# Reading a nanobody interface on CyaY

A tryptophan lies among the beta strands that form this binding site, with small hydrophobic side chains, a pair of lysines and several acidic residues sharing the surface. The target is the iron donor protein CyaY, a member of the frataxin family, and the binder is a nanobody. All structures and binding outcomes here come from computation, and none from experiment.

Target sequence: MLRRRLSGSSVSMTNQEYLHLADACLDRVANWLEGLDPEEVDYSTTDGMVSLDFPDGKKFVLNRQSGNSQMWLAAGVRAWHYNWSPESQAWLDDKDQHELYARIAEVVGEKIGRTVTL

Starting nanobody: QWQLVESGGGLVQAGGSLRLSCTASGFSFSLSTMGWYRQTAGNEREWVAFIYMSGRTSYADSVKGRFTISRDNAKNTVYLQMNSLKPEDTAVYYCAATAPIFDPDGFIVDEYWGQGTPVTVSS

A model of the two together, with the target as the first chain:
Amino acid sequence: MLRRRLSGSSVSMTNQEYLHLADACLDRVANWLEGLDPEEVDYSTTDGMVSLDFPDGKKFVLNRQSGNSQMWLAAGVRAWHYNWSPESQAWLDDKDQHELYARIAEVVGEKIGRTVTL
Amino acid sequence: QWQLVESGGGLVQAGGSLRLSCTASGFSFSLSTMGWYRQTAGNEREWVAFIYMSGRTSYADSVKGRFTISRDNAKNTVYLQMNSLKPEDTAVYYCAATAPIFDPDGFIVDEYWGQGTPVTVSS
Repeated sequence: MLRRRLSGSSVSMTNQEYLHLADACLDRVANWLEGLDPEEVDYSTTDGMVSLDFPDGKKFVLNRQSGNSQMWLAAGVRAWHYNWSPESQAWLDDKDQHELYARIAEVVGEKIGRTVTL
Repeated sequence: QWQLVESGGGLVQAGGSLRLSCTASGFSFSLSTMGWYRQTAGNEREWVAFIYMSGRTSYADSVKGRFTISRDNAKNTVYLQMNSLKPEDTAVYYCAATAPIFDPDGFIVDEYWGQGTPVTVSS
């Protein structure tokens, strides 16, 4: 095998750059949730995490994962891991490159039974 | 490795009160949604109350005004205070939690159930 595998360009950014981007991501999602009806989806924040709470007792979590310089999204037992792409200016899934905010809107919309956009 | 252990069930006369407790271990209790469900023989388990990470609460219509859910994060314990009990409140009461769980490949959000504590309300 003569080809070197390229991955994880996100690992080249400083921890300070990562924390800025990660905290901006958490803030954007929290601000978006503030605009939704809390009877459909409520939310709570703690250091490095936004928790989404639904009326049926289900929970989604968006968390920074500083050890990998990633954002992690769990929608029940489904989970995705996102790297920052400077080229796209977006958080992209580390397996299929889907965009984080689009996935959040998709899984929240499925859960509350209507289309939402982030 | 996680546990939910209910206690406080028993026999009580109609109009009486009972306090259920559920002590948790092995997961991040403060990050959880805690709840109580109940089940009568031959029926599906029915939701009773939730208390969310934020401390907000919600109740089934059949128990509003009579039951109060609360939590003590320092003791990893959720409570259900049941007042003005009726014979139709007779059931096995289950503690439930929805919480993140961390493993080597990442984390997920999963559901945990206790074994149940029986409550009998006599007329």

Numbering runs sequentially along each chain and follows no antibody scheme. Every mutation is in the binder, and each variant is built from and compared with the working design, the best one so far.

## L to D at position 31

Is L to D at position 31 good or bad for binding?

Result: Bad, by a large predicted margin. In CDR1, L31 rests against the target's M49 while its backbone hydrogen-bonds to the target's K59. With aspartate, no reliable bound arrangement emerges. A charged carboxylate is probably a poor partner for the greasy methionine.

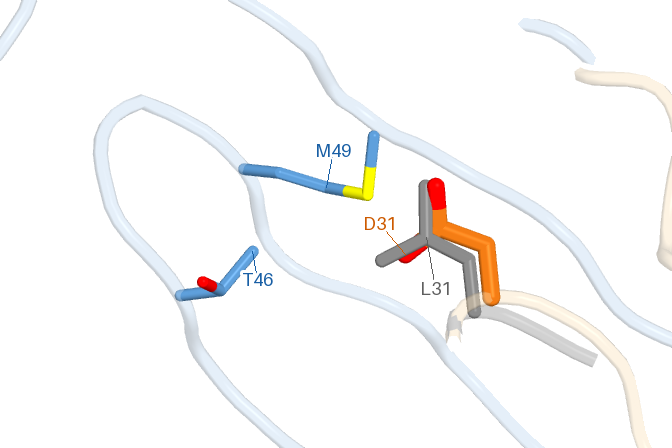
L to D at position 31, overlaid on the earlier pose, with the old side chain gray, the new one orange and target T46 and M49 blue. Dashes in these pictures mark polar contacts in a single prediction; the text counts only contacts that most of the models share.

## Y to L at position 52

Does Y to L at position 52 raise binding?

Result: It doesn't; it sharply lowers predicted binding. Y52 in CDR2 lies against the target's D53, and the leucine variant cannot be placed with confidence. Leucine has neither the flat ring nor the polar hydroxyl, and either may matter beside an aspartate.

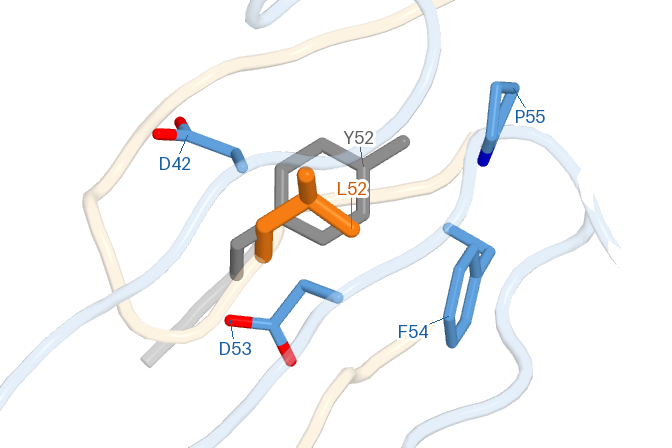
Y to L at position 52, with target D42, D53, F54 and P55.

## T to Y at position 33

With T to Y at position 33, does the variant retain, exceed or fall short of the working design's binding?

Result: It falls far short in the prediction. The binder's small T33 hydrogen-bonds to the target's D53. Tyrosine also has a hydroxyl, but carries it much farther out, on a ring that probably does not fit. The modelled complex becomes uncertain.

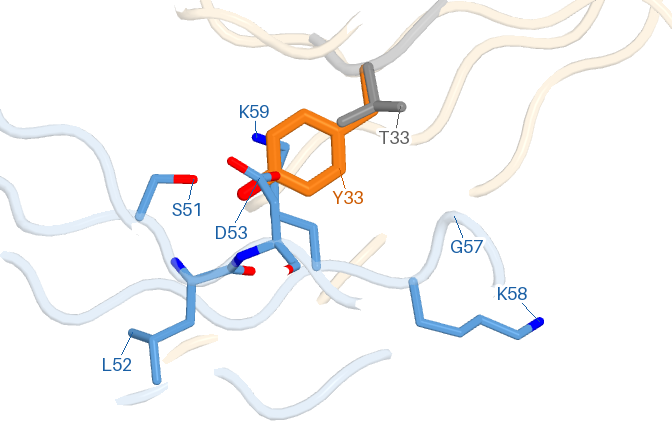
T to Y at position 33, overlaid on the earlier pose, with target S51, D53, G57 and K59.

## S to T at position 28

How should S to T at position 28 rank against the working design?

Result: Above it in predicted binding, so T28 is carried forward. Threonine adds a methyl group in CDR1, but neither residue makes lasting contact with the target. The contacts do not explain this gain.

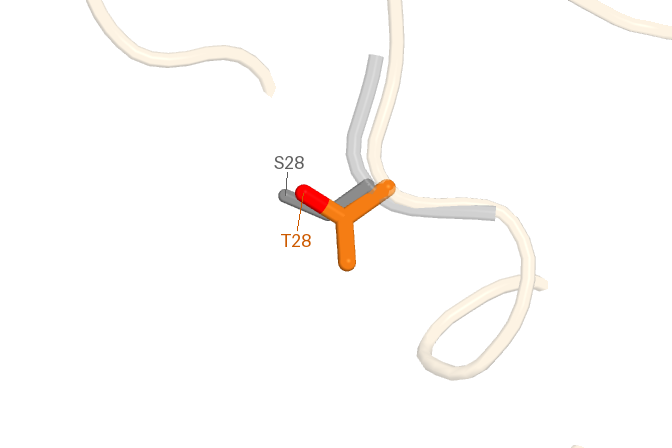
S to T at position 28, with no target residue near enough to draw.

## L to V at position 31, S to D at positions 32 and 54

Are L to V at position 31 and S to D at positions 32 and 54 tolerated together without loss of affinity?

Result: No, much of the predicted affinity is lost, and no dependable pose remains. Valine shortens the side chain that meets the target's M49. The binder's S32 only grazes the target's K59, and its S54 the target's D42 and S44. Two new negative charges may be repelled by the acids on this surface, but no single mutation can be blamed.

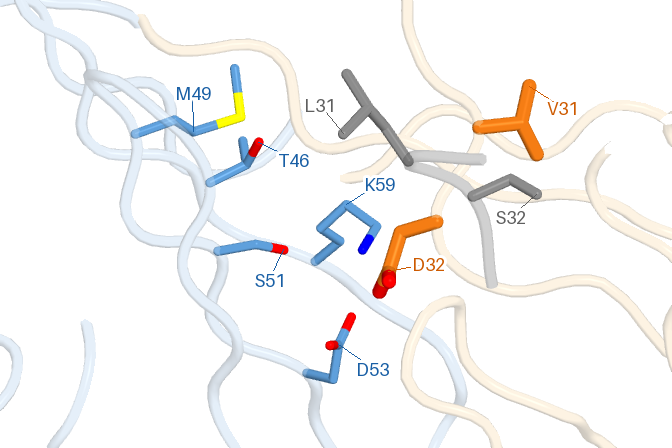
L to V at position 31 and S to D at position 32, overlaid on the earlier pose, with target M49, D53 and K59.

## I to R at position 108

After I to R at position 108, how well does the nanobody bind?

Result: Probably better than before, according to the prediction, and R108 joins the working design. I108 in CDR3 leans on the target's V77, whereas arginine only brushes A74, G76 and V77. Elsewhere, the binder's M53, F102 and F107 gain contacts with the target's M49, N63 and L73, respectively. The benefit may therefore be indirect, coming from how the loops settle.

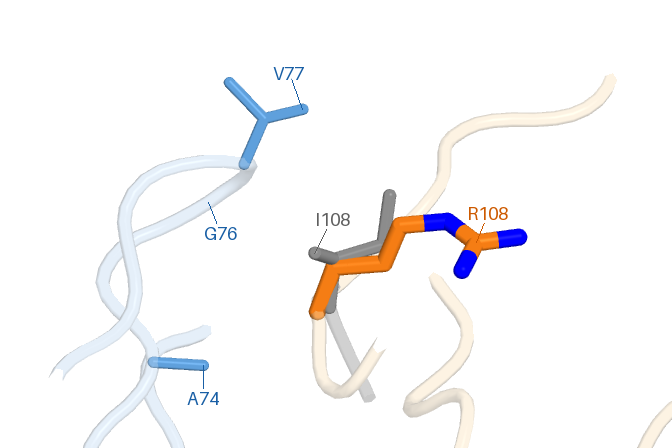
I to R at position 108, with target A74, G76 and V77.

## Y to N at position 52

Good or bad for binding: Y to N at position 52?

Result: Bad, as predicted binding falls. Asparagine replaces the ring's packing on the target's D53 with a hydrogen bond, and the binder's T33 and S54 gain hydrogen bonds to the target's K59 and S44. However, the binder's L31 loses its backbone bond to K59, and its M53 leaves the target's M49. Since leucine also fares poorly here, the broad tyrosine ring seems to matter more than extra hydrogen bonds.

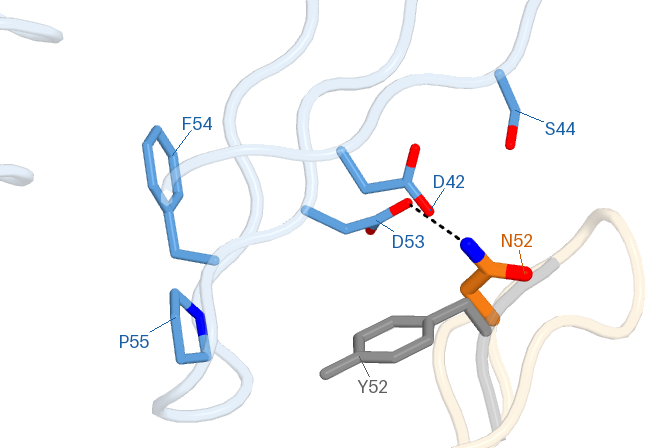
Y to N at position 52, with target D42, S44, D53 and P55.

## T to N at position 98, F to H at position 102, P to N at position 104

Do T to N at position 98, F to H at position 102 and P to N at position 104 together raise binding?

Result: They do in the prediction, and all three are kept. Like threonine, N98 hydrogen-bonds to the target's G57 backbone and touches its K58. Position 102 shifts from the target's N63 to its tryptophan, W72, while position 104 gives up a faint contact with that ring.

The binder's T33 and R108 also gain packing on the target's G57 and V77, while its M53 and E111 lose packing on M49 and K58. Histidine against tryptophan is a plausible pairing, but the credit belongs to the set.

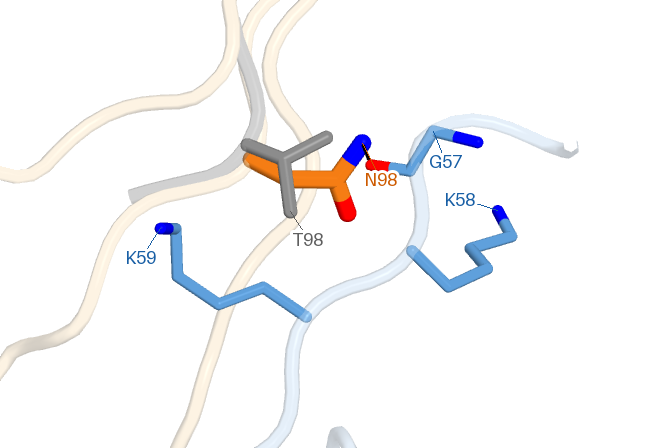
T to N at position 98, with target G57, K58 and K59.

## T to D at position 33, M to W at position 53, S to Q at position 54

With T to D at position 33, M to W at position 53 and S to Q at position 54, does binding match, exceed or fall short of the working design's?

Result: It is predicted to fall far short, with no trustworthy placement on the target. Aspartate at 33 would face the target's like-charged D53. Tryptophan adds rigid bulk where methionine fits against the target's S44 and T46, and glutamine lengthens a side chain that skims S44. Any of these could contribute.

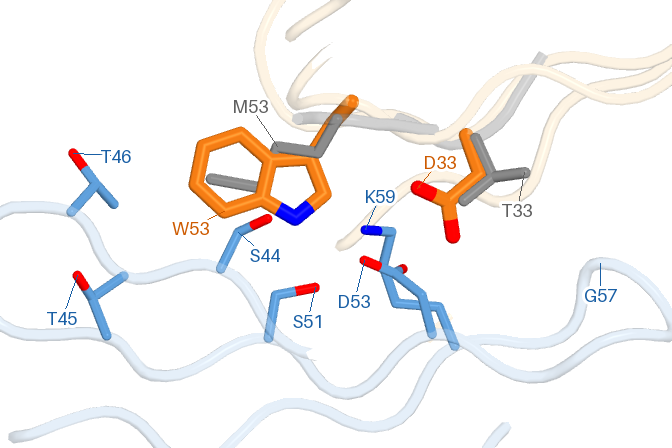
M to W at position 53 and T to D at position 33, overlaid on the earlier pose, with target S44, T46, D53 and G57.

## P to W at position 100

Where should P to W at position 100 rank against the working design?

Result: Far below it in computed binding. P100 sits against the target's V61, and the tryptophan variant finds no convincing pose. The large ring may crowd the sheet, and losing proline may also loosen CDR3.

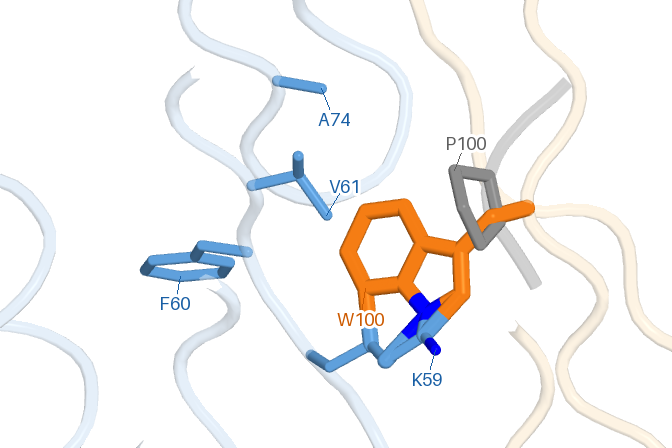
P to W at position 100, with target K59, F60, V61 and A74.

## V to D at position 109

Is V to D at position 109 tolerated without loss of affinity?

Result: No, predicted affinity drops steeply. V109 nestles among the target's K59, V61 and G76 and shares a backbone hydrogen bond with G76. Aspartate still touches K59 and bonds to its backbone, but abandons V61 and G76.

Although some new contacts form elsewhere, the binder's T33 and Y52 both let go of the target's D53, and its M53 loses T46. This spot appears to need a nonpolar side chain despite the nearby lysine.

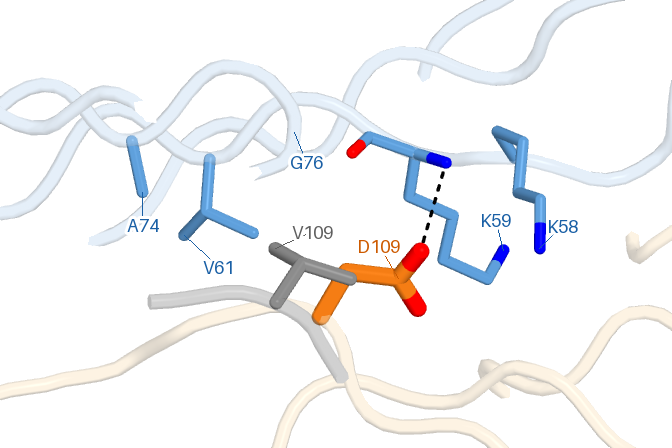
V to D at position 109, with target K59, V61, A74 and G76.

## N to T at position 98

After N to T at position 98, how well does the nanobody bind?

Result: Probably about as well as before, by the prediction, so N98 stays. Both residues hydrogen-bond to the target's G57 backbone. Packing on the target's K58 passes from position 98 to the binder's E111, and the binder's T33 loses touch with G57. This reversal suggests that the earlier three-mutation gain owes more to position 102, position 104 or both.

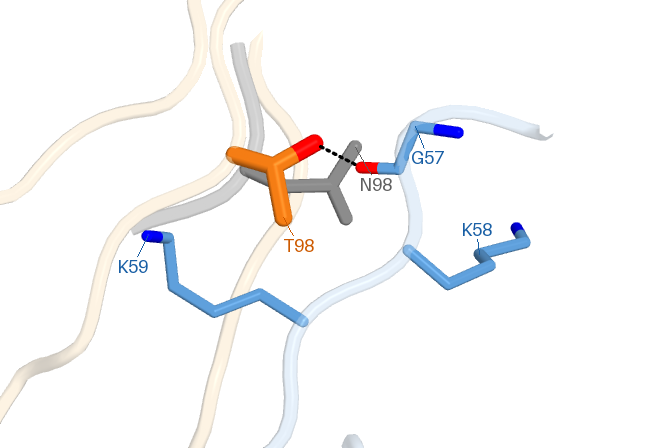
N to T at position 98, with target G57, K58 and K59.

## T to P at position 33

Is T to P at position 33 good or bad for binding?

Result: Bad, with a large predicted loss and no well-defined complex. Proline has no hydroxyl to offer the target's D53, and it may distort the binder's backbone. Like the tyrosine and aspartate variants, this points to a need for a small hydrogen-bond donor.

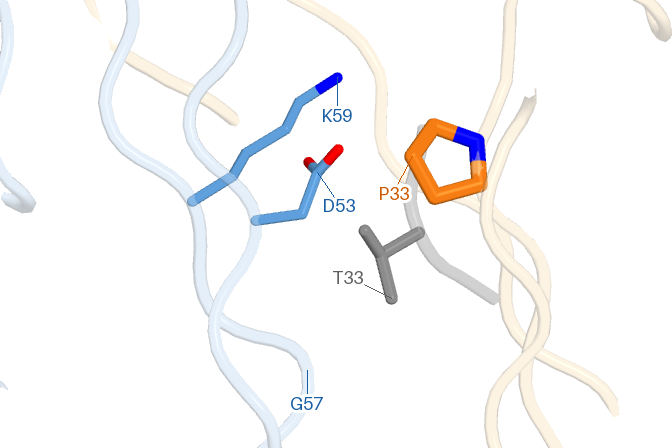
T to P at position 33, with target D53, G57 and K59.

## N to Q at position 98, F to M at position 107, V to L at position 109

Do N to Q at position 98, F to M at position 107 and V to L at position 109 raise binding?

Result: They don't; they greatly lower predicted binding. Q98 bonds to the target's backbone at K59 instead of G57. M107 keeps the target's V61 and W72 but trades L73 and A74 for N63. L109 keeps the target's K59 and reaches F60 and A74, giving up V61 and G76 along with the backbone bond.

The binder's P100 and R108 also lose their packing. CDR3 seems to be pushed out of its close fit, though the three effects cannot be separated.

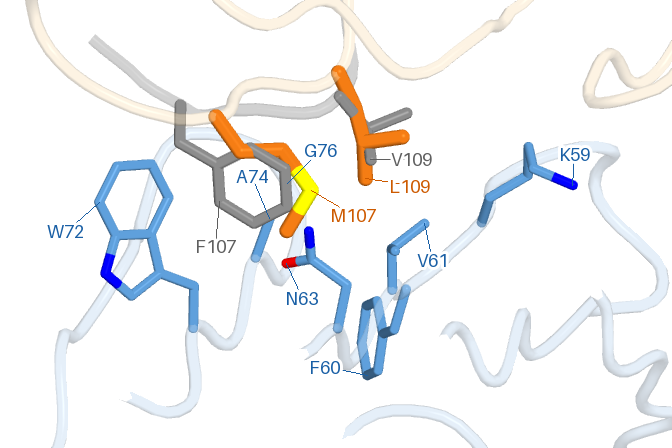
F to M at position 107 and V to L at position 109, with target K59, V61, W72, A74 and G76.

## F to S at position 50

Does the variant with F to S at position 50 retain, exceed or fall short of the working design's binding?

Result: It falls far short, as modelled. F50 covers the target's loop at D56 and G57, which serine hardly reaches. The binder's Y37 gains a hydrogen bond to the D56 backbone, and its W47 meets the target's P55 and D56. These contacts apparently cannot replace a flat ring lying over a glycine.

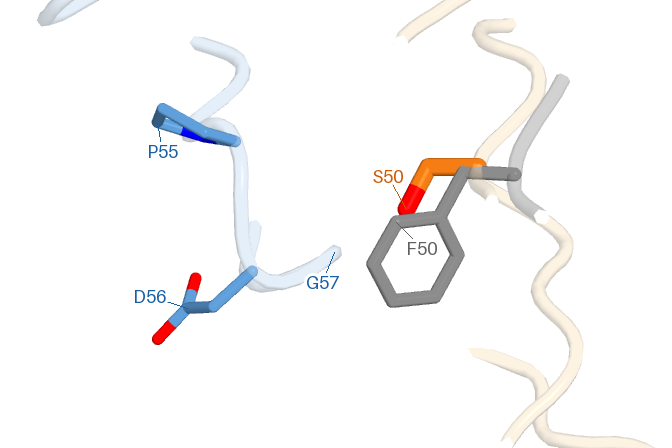
F to S at position 50, with target P55, D56 and G57.

## What CyaY wants from a binder

The best design overall carries T28, N98, H102, N104 and R108. Its predicted binding is far better than that of the start, and its interface is modelled with confidence.

Final nanobody: QWQLVESGGGLVQAGGSLRLSCTASGFTFSLSTMGWYRQTAGNEREWVAFIYMSGRTSYADSVKGRFTISRDNAKNTVYLQMNSLKPEDTAVYYCAANAPIHDNDGFRVDEYWGQGTPVTVSS

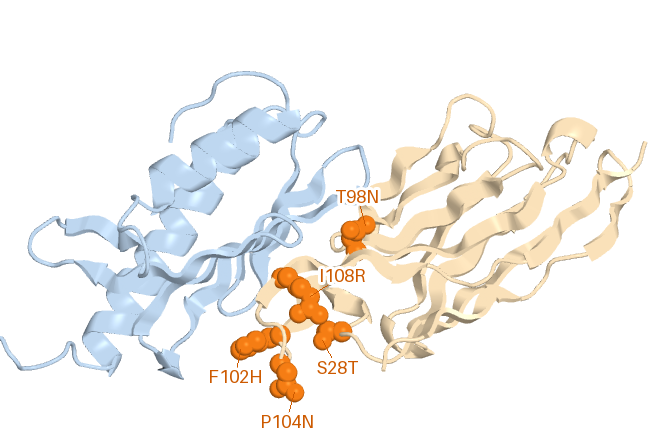
The whole final complex, with the target pale blue, the binder pale orange and the side chains that differ from the start as orange spheres.

Around the target's D53 and the loop that follows it, the predictions favor aromatic rings at binder positions 50 and 52 and a small hydrogen-bonding threonine at 33. Against the target's M49, they favor leucine at 31.

In CDR3, they favor compact, nonpolar P100 and V109 on the target's V61, with the backbone bond from 109 to the target's G76 intact. The rings of H102 and F107 meet the target's W72, though neither is tested alone. Position 98 accepts asparagine or threonine, and T28 and R108 are preferred despite little or no direct contact. The binder's R56 and E111 form salt bridges with the target's E39 and K58 in the final model, but their value is untested.

The predictions disfavor aspartate at the hydrophobic positions 31 and 109, bulky rings at 33 or 100, proline at 33, and the loss of either ring at 50 or 52, even when new hydrogen bonds appear in exchange.